A binding site made of helices, with greasy side chains lying among charged ones, poses an awkward chemical problem. A binder has to cover the leucines and valines without stranding the neighboring charges away from water. Arginine complicates matters, since it offers both a charged tip and a stalk of carbon.

The target here is the flagellar protein FlgN from a Spirochaetaceae bacterium, and its site has just this mixture.

Target sequence: MSPPAGEGHQRRVALLRKLKDTLQAQRDRLARYLTLLERQEATIRGGDVDGIVRLAELETGLLREIGAIQKVLGPLEQLYAEFYPDGEFQIPPLRKAVSELHNSVVRRNRGNRDLLRARLDRVRGELETARSHSGPRSLYADSEPSIIDIST

The binder is a 70-residue minibinder built from three helices.

Starting design: DELFDEVSELYERGRDLFERRGDDDYEELIEDYSDRAREFFEEAEDDPEVRYFLILLIADFRQFAFFAFF

In silico complex, binder last:
């Protein structure tokens, strides 16, 4: 039930080490994800559709890893609040780093979505121009002088 | 296009399930959605509008999933 005082100290140290290592892993994953999003931005600007898909697959893999780490972090942080109610000096900087990376990822992903939207809109505009040029060409490009001549 | 409708329906179903559950099976949902979207992307190889639309949907889904983890 209650551990001996020395064993309780060892458990507190082990918890702190595991939480620290887990936060560092999440920081590293988020940093890698941000790097992929930066490469994705360049790939979208370059119009390399196959490259966009390849990078998107790598993003999905990292997203799964980030999610898995996040599931472990919840319980660890709950125990940390119990064992270190006054806090500890190593954890707050790591939490801040993770939080800042998370915000950067959100902003970059939103920017990449906007670039993709712009690409889609441009392609749609080109398709409408092509349809107008090829389809009803006699209606738009040529005034209907042939019909008027036939009528006369 | 029928492909647009099928992918859009898949996206809406995934989003609805995510919003109602937001639970432990989200990783599997991401993988299933990504696999299905990849199949549609390959079918749309010669249609640039469909390809960019699918890529945009994939990006939206991942953004939504990322927020759910945090």
């Amino acid at each position: 039930m209650s551990p001996p005082a020395g064993e309780g100290h060892q458990r507190r140290v082990a918890l702190l080490r595991k939480l620290k290592d887990t936060l560092q892993a999440q920081r590293d994953r988020l940093a890698r994800y941000l790097t992929l999003l930066e490469r994705q931005e360049a790939t979208i600007r370059g119009g390399d559709v196959d490259g966009i898909v390849r990078l998107a697959e790598l993003e999905t893999g990292l997203l799964r890893e980030i999610g898995a780490i996040q599931k472990v972090l919840g319980p660890l942080e709950q125990l940390y609040a119990e064992f270190y109610p006054d806090g500890e000096f190593q954890i707050p900087p790591l939490r801040k780093a993770v939080s800042e990376l998370h915000n950067s990822v959100v902003r970059r992903n939103r920017g990449n979505r906007d670039l993709l939207r712009a690409r889609l809109d441009r392609v749609r505009g080109e398709l409408e121009t092509a349809r107008s040029h090829s389809g009803p060409r006699s209606l738009y490009a040529d005034s209907e002088p042939s019909i008027i001549d036939i009528s006369t | 296009d029928e492909l647009f409708d099928e992918v859009s329906e898949l996206y809406e179903r995934g989003r609805d399930l995510f919003e109602r559950r937001g639970d432990d099976d989200y990783e599997e949902l991401i993988e299933d959605y990504s696999d299905r979207a990849r199949e549609f992307f390959e079918e749309a190889e010669d249609d640039p509008e469909v390809r960019y639309f699918l890529i945009l949907l994939i990006a939206d889904f991942r953004q939504f999933a990322f927020f759910a983890f945090f």

Every structure and binding outcome here comes from computation, and none from experiment. Each trial makes one swap in the running best, which at first is the starting design.

Trial 1. Binder F66, on helix 3, nestles among the target's L30, Y33, L63, I66, H102 and V105. Is F66T positive, negative or null for affinity?

Result: Negative, most likely. The model cannot place this variant with confidence, so its contacts are unknown. Small, polar threonine probably leaves much of this largely greasy pocket empty.

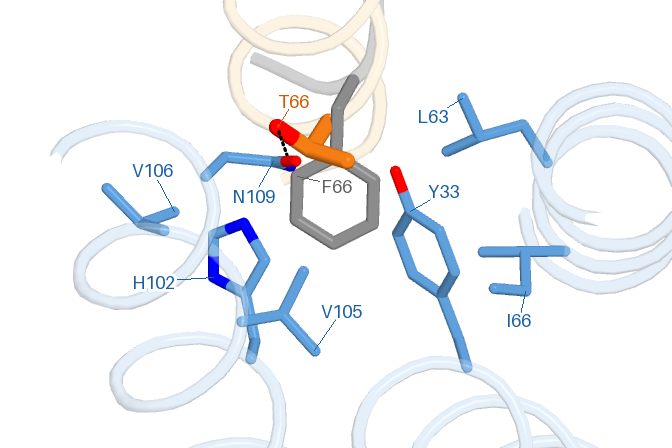
F66T by the target's Y33, L63, I66, H102 and V105, with the old side chain gray, the new one orange and target residues blue. Only one of the repeated predictions is pictured each time, with dashes for its possible hydrogen bonds; a bond that most other predictions lack is treated as absent in the text.

Trial 2. Binder E31, on helix 2, forms a salt bridge with the target's R64. Is E31K a neutral change as far as binding goes?

Result: Yes, it is predicted to be neutral. Lysine only grazes R64, and binder I30 and Q63 stop leaning on the target's L63 and R113. Since even reversing the charge is tolerated, this bridge probably contributes little. E31 stays.

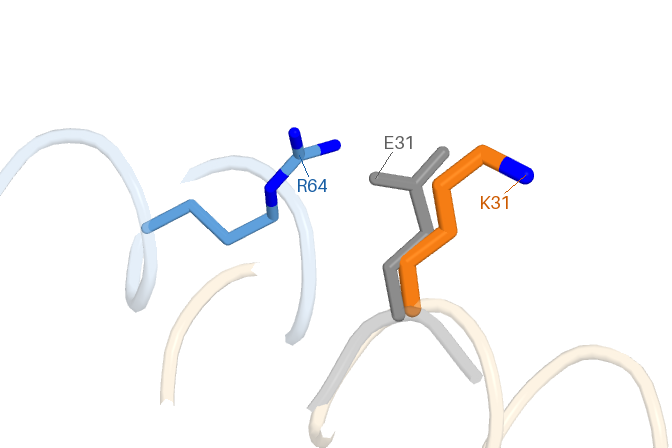
E31K next to the target's R64.

Trial 3. Binder F41, also on helix 2, rests against the target's V49 and V53. Can F41Y be regarded as beneficial for engaging the target?

Result: No, it is predicted to be inconsequential. Tyrosine keeps both valines covered and adds a hydrogen bond to the target's D50. That bond may do little more than replace one to water, and the swap is not kept.

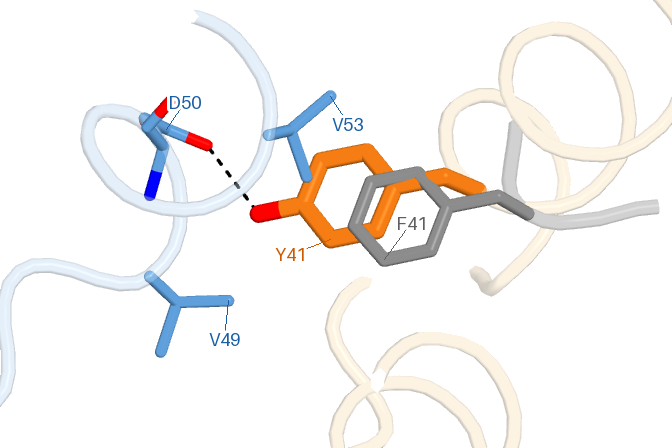
F41Y with the target's V49, D50 and V53.

Trial 4. Binder E49, early in helix 3, lies along the target's R124 and L127 and pairs with the arginine's charge. What consequence does E49V have for binding?

Result: Binding is expected to weaken, and no reliable complex emerges. Valine cannot form the salt bridge, has less reach and is less comfortable in a helix, any of which could contribute.

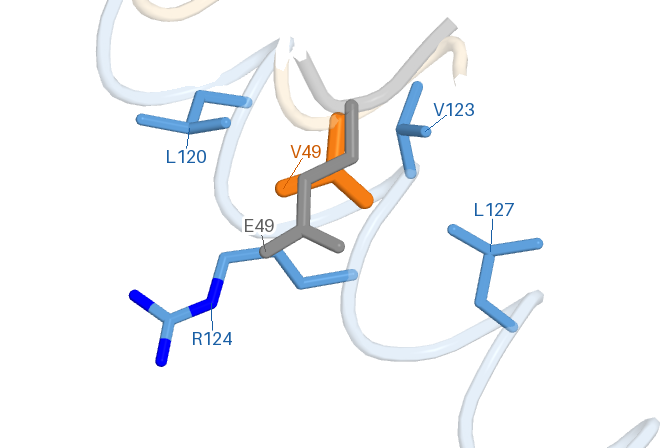
E49V near the target's R124 and L127.

Trial 5. Binder Y52, on helix 3, spreads across the target's V49, L116, R119, L120 and V123. Following Y52L, how does the binder compare with the running best?

Result: It is predicted to bind worse, with its placement uncertain. Leucine suits greasy neighbors in principle, but it probably cannot span this patch the way a broad aromatic ring does.

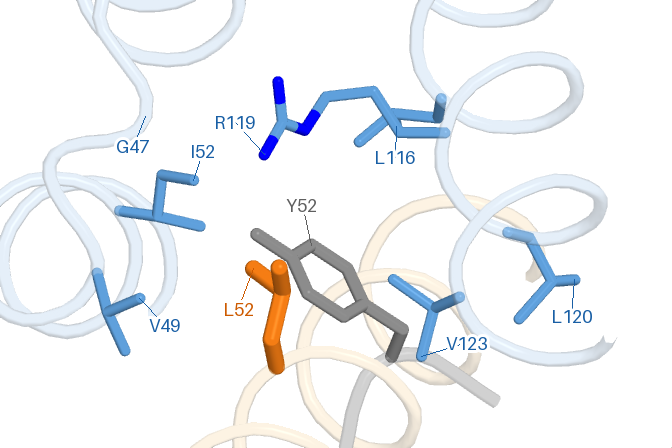
Y52L amid the target's V49, L116, R119, L120 and V123.

Trial 6. Binder S34, on helix 2, makes only glancing contact with the target's T60. Is S34Y worth making?

Result: Probably not, as binding is predicted to fall. There is no dependable structure to inspect, but a gap that holds serine may be too tight for tyrosine.

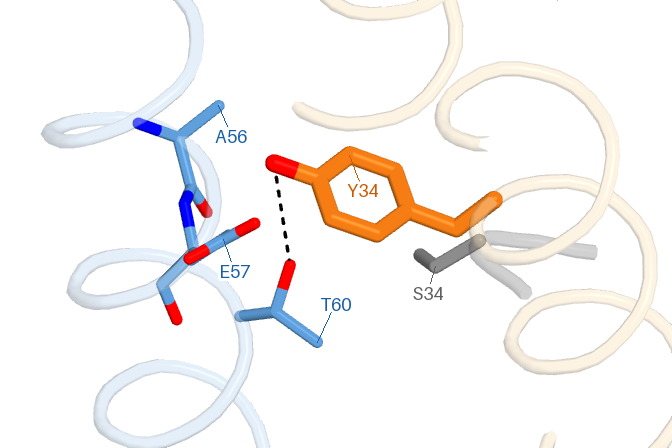
S34Y facing the target's A56, E57 and T60.

Trial 7. Binder R51, on helix 3, leans on the target's V49 and makes a salt bridge with D50. Would you rate R51Y as positive, negative or null for affinity?

Result: Most likely negative, and the model is unsure how the chains meet. Tyrosine might still cover the valine, but it offers the aspartate no opposite charge, which is a plausible cost.

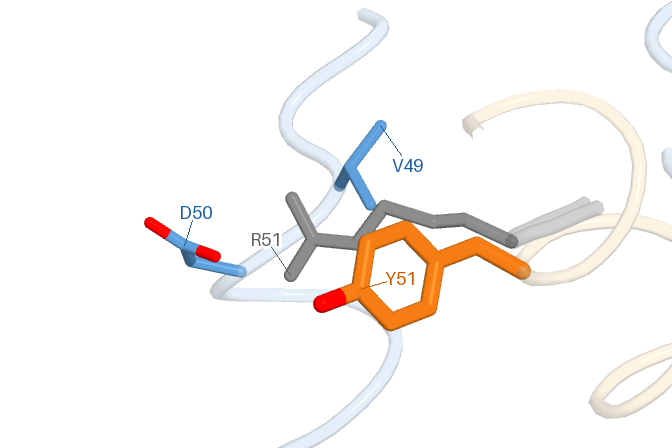
R51Y beside the target's V49 and D50.

Trial 8. Binder E27, on helix 2, just brushes the target's R64, G67, A68 and K71. Does E27Y leave binding where it is?

Result: No, it is predicted to be detrimental, with no trustworthy docking. Such faint contacts explain little, though an acid may be welcome near the target's arginine and lysine even without touching them firmly.

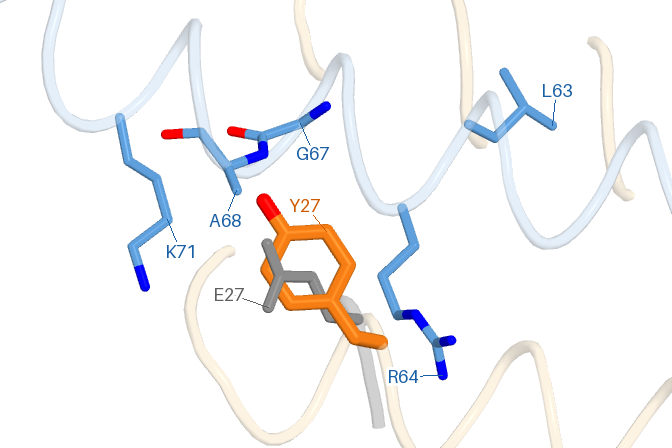
E27Y near the target's R64, G67, A68 and K71.

Trial 9. Binder F41 covers the target's V49 and V53 with its ring. Can F41M be counted as beneficial?

Result: No, the prediction is weaker binding and an uncertain complex. Tyrosine is tolerated here while flexible methionine is not, which suggests that a flat, rigid ring matters beyond simple greasiness.

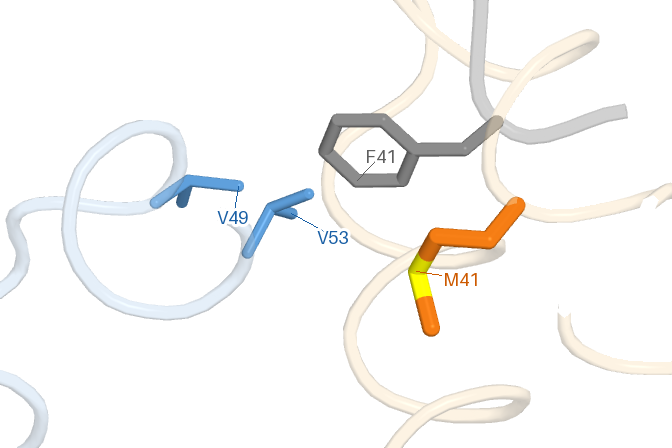
F41M against the target's V49 and V53.

Trial 10. Binder D24 sits in the loop before helix 2 and has no lasting contact with the target. What does D24N do to binding?

Result: Binding is predicted to weaken, and the model finds no convincing arrangement. The contacts don't explain this. The aspartate may help shape the binder's loop, or add to a general attraction toward the target's positive charges.

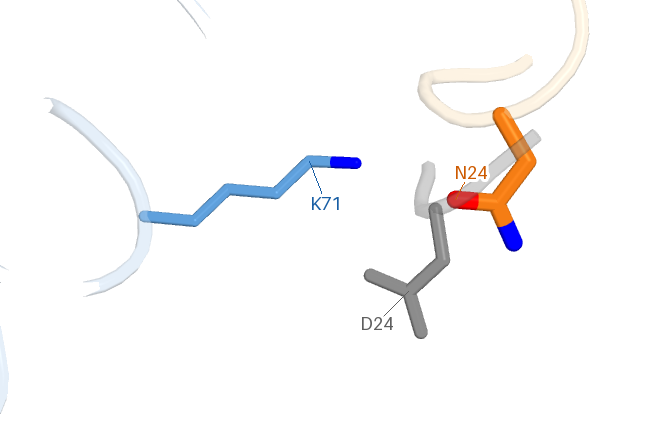
D24N and the target's K71.

Trial 11. Binder F69, at the end of helix 3, lies over the target's L63 and G67. After F69H, how does the binder measure up to the running best?

Result: It is expected to bind worse, though where it sits is in doubt. Histidine keeps a ring but makes it polar, probably a poor match for a leucine and the bare helix surface at a glycine.

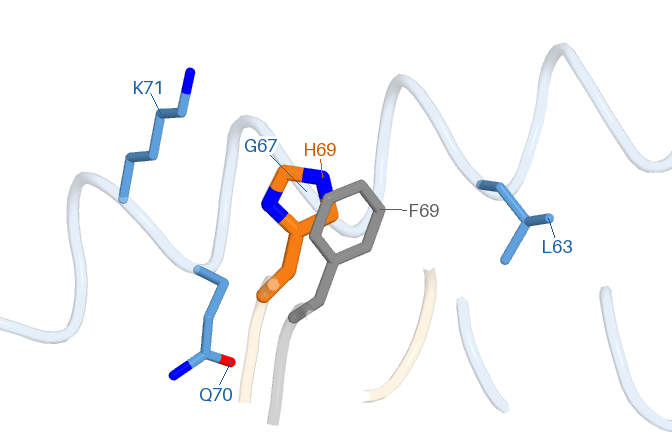
F69H by the target's L63, G67, Q70 and K71.

Trial 12. Binder D60, midway along helix 3, presses against the target's R113 and forms a salt bridge with it. Is D60Y worth a try?

Result: Probably, yes. A large gain in binding is predicted, and this becomes the running best. Tyrosine lies against the target's R113, L116, R117 and L120, where its ring can cover both leucines and arginine stalks. That broad fit seems to be worth more than the charge pair.

The whole binder also shifts. Its F4, on helix 1, now meets the target's R124, L127 and E128. On helix 2, binder I30 leaves the target's L63, and binder E31 and R38 lose their salt bridges to R64 and E57. Some of the gain may come from this new seating.

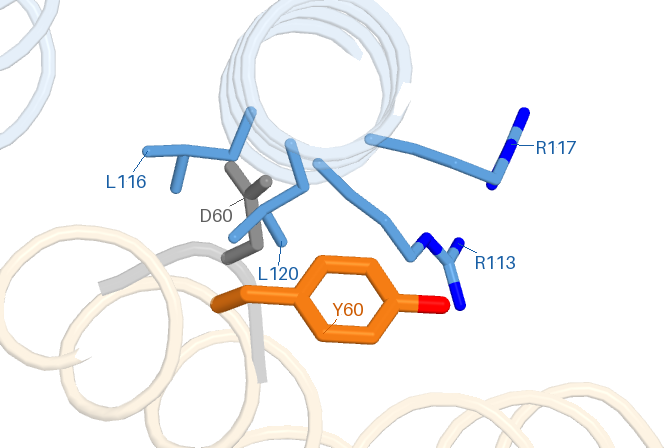
D60Y with the target's R113, L116, R117 and L120, the old binder laid onto the new pose.

Trial 13. In the shifted complex, binder Q63 on helix 3 hydrogen-bonds to the target's Q40, E59 and N109 and touches R113 and L116. Is Q63N positive, negative or null for affinity?

Result: Positive, most likely, and the swap joins D60Y in the running best. Asparagine gives up Q40, E59 and L116, and hydrogen-bonds to R113 and the backbone of N109. The shorter amide may fit this spot more snugly.

Elsewhere, binder Y11 gains a hydrogen bond to the backbone of the target's R117, and binder F18 reaches R113. Not everything looks favorable: binder E19 loses its salt bridge to R117, binder R15 moves close to that like charge, and binder L56 slips off the target's L116.

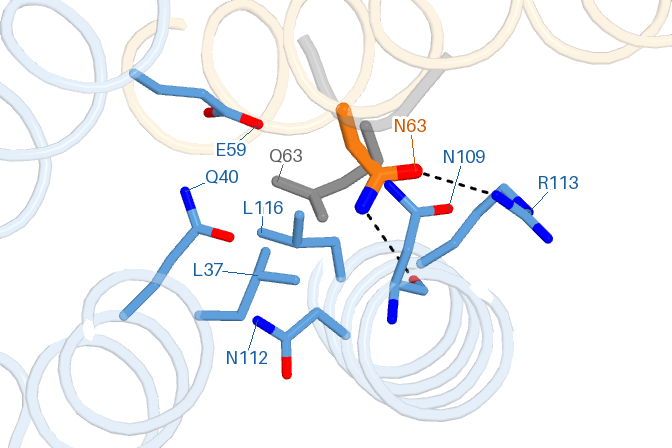
Q63N among the target's Q40, E59, N109, R113 and L116.

Trial 14. Binder D1, at the tip of the chain, hardly meets the target's R131. Is D1S neutral for binding?

Result: Yes, no real change is expected, so D1 stays. Serine is just as loosely engaged, as one might expect at a mobile chain end. Binder Y11 loses its new backbone bond and F18 its contact while E19 regains its bridge, hinting that these details trade off cheaply.

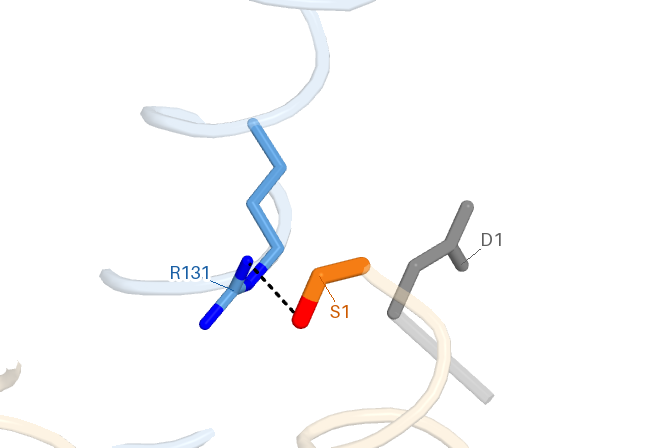
D1S near the target's R131.

Trial 15. Binder F69 still lies over the target's L63 and G67. Would F69V be beneficial for engaging the target?

Result: No, it is predicted to make little difference and is not carried forward. Valine keeps both contacts and adds the target's I66, while the binder's neighboring F66 and F67 lose touch with H102 and V106. Taken with the histidine trial, made before the shift, this suggests that being nonpolar matters more here than having a ring.

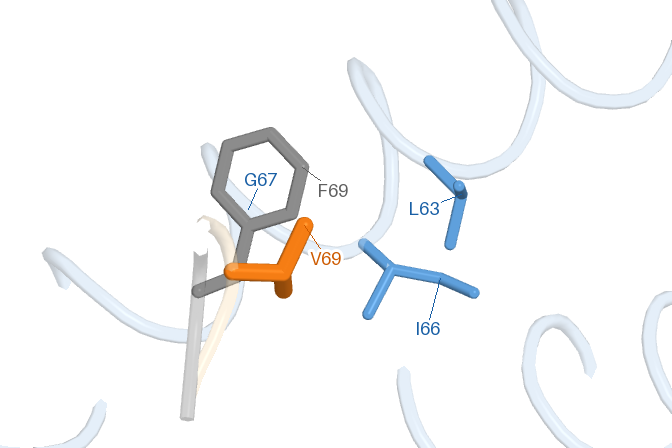
F69V against the target's L63, I66 and G67.

Trial 16. Binder Y52 now rests on the target's V49 and V123. What consequence does Y52E have for binding?

Result: Binding is predicted to become much weaker. Glutamate keeps V49 and gains a salt bridge to the target's R119, but loses V123. Binder S8 and Y11 also lose their hydrogen bonds to R124 and R117. A charge pair seems a poor substitute for broad coverage of greasy surface, and the leucine result also points toward the ring.

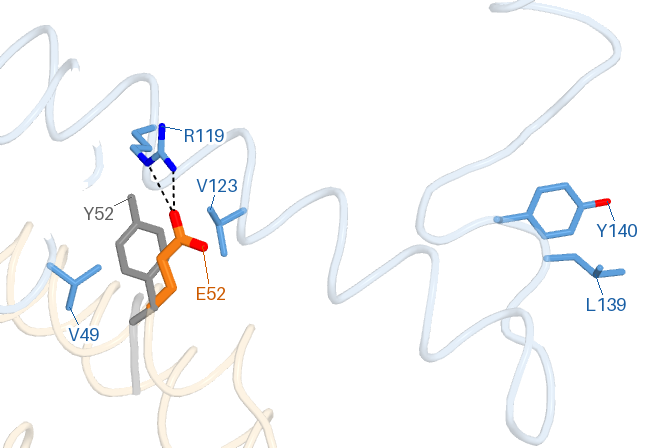
Y52E with the target's V49, R119 and V123.

Trial 17. Binder F53, on helix 3, sits against the target's L120, V123 and R124. Following F53W, how does the binder compare with the running best?

Result: It is predicted to bind far worse. Tryptophan keeps those neighbors, reaches the target's L127 and hydrogen-bonds to the backbone of L120, so its own contacts don't explain the drop. The bigger ring may disturb the surrounding fit, as binder S8, Y11 and F18 all lose contacts.

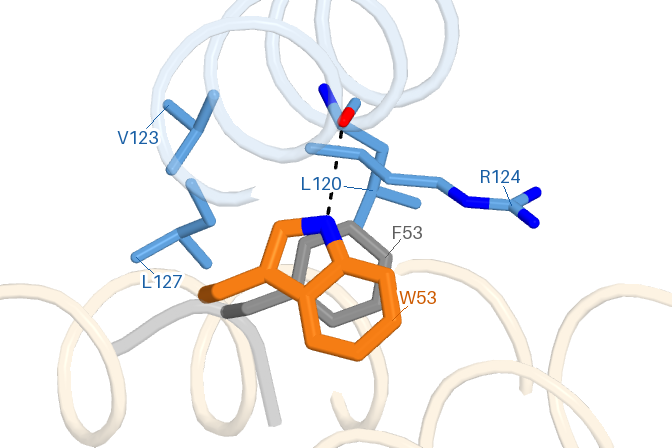
F53W beside the target's L120, V123, R124 and L127.

Trial 18. Binder Y60 lies against the target's R113, L116, R117 and L120 and hydrogen-bonds to R117. Is Y60V worth making?

Result: Probably not, since binding is predicted to fall steeply. Valine touches only L116, and on helix 1 binder F4 lets go of the target's R124 and Y11 of R117 and D121. A short side chain apparently cannot bridge the leucines and arginines.

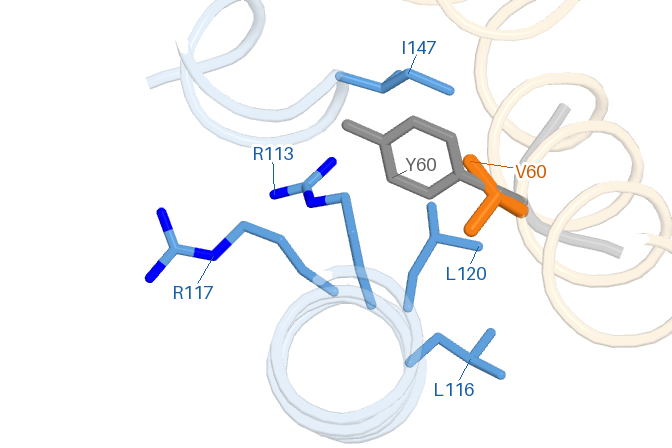
Y60V with the target's R113, L116, R117 and L120.

Trial 19. Binder Y60 spans the same stretch of the target, from R113 to L120. Should Y60I be rated positive, negative or null for affinity?

Result: Most likely strongly negative, and the complex cannot be modelled with confidence. Isoleucine is larger than valine but still lacks a flat face and a hydroxyl. With aspartate, valine and isoleucine all trailing tyrosine, the position seems to want reach and aromatic shape, perhaps along with the hydrogen bond.

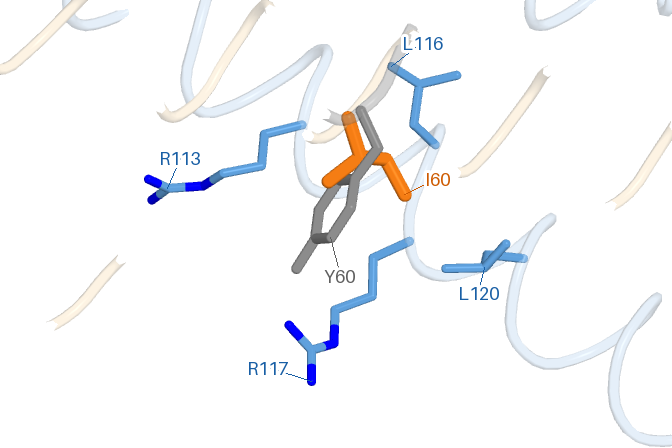
Y60I among the target's R113, L116, R117 and L120.

The overall best design is the starting one with D60Y+Q63N. It is predicted to bind far better than the start, and its interface is modelled with confidence.

Final design: DELFDEVSELYERGRDLFERRGDDDYEELIEDYSDRAREFFEEAEDDPEVRYFLILLIAYFRNFAFFAFF

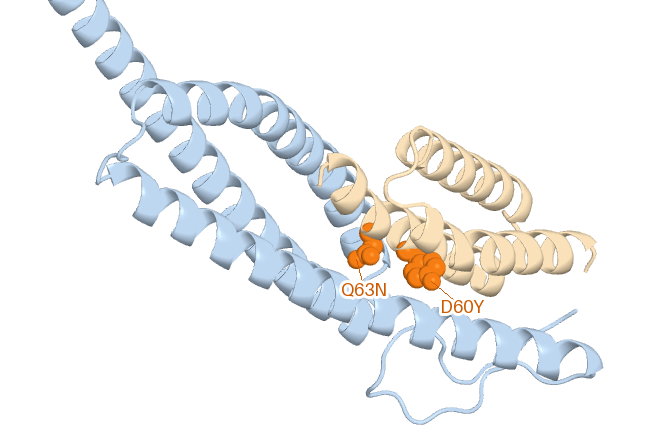
The final complex, with the target pale blue, the binder pale orange and the side chains that differ from the start as orange spheres.

So what does FlgN want from a binder? The predictions favor a helix 3 that lays aromatic rings along the target's greasy surface. Binder position 60 does best with tyrosine across the target's R113, L116, R117 and L120. Position 52 favors tyrosine over V49 and V123, and position 53 favors phenylalanine against L120, V123 and R124. At position 63, a short amide is preferred beside the target's N109 and R113.

Further along, the predictions favor keeping binder F66 in the pocket lined by the target's Y33, L63, H102 and V105, with a nonpolar side chain at position 69. In the final model, helix 1 adds support through binder F4, S8, Y11 and E12 around the target's R124, though no trial tests those positions. Less certain evidence, from before the shift, favors retaining binder D24, E27, E49 and R51, a small residue at 34 and a ring at 41.

The predictions argue against shrinking the rings at binder positions 52, 60 and 66, enlarging 53 to tryptophan, or putting polar side chains on the greasy patches. They also give little reason to chase an extra salt bridge or hydrogen bond for its own sake: on this target, a side chain that fits the leucines, valines and arginine stalks appears to be worth more.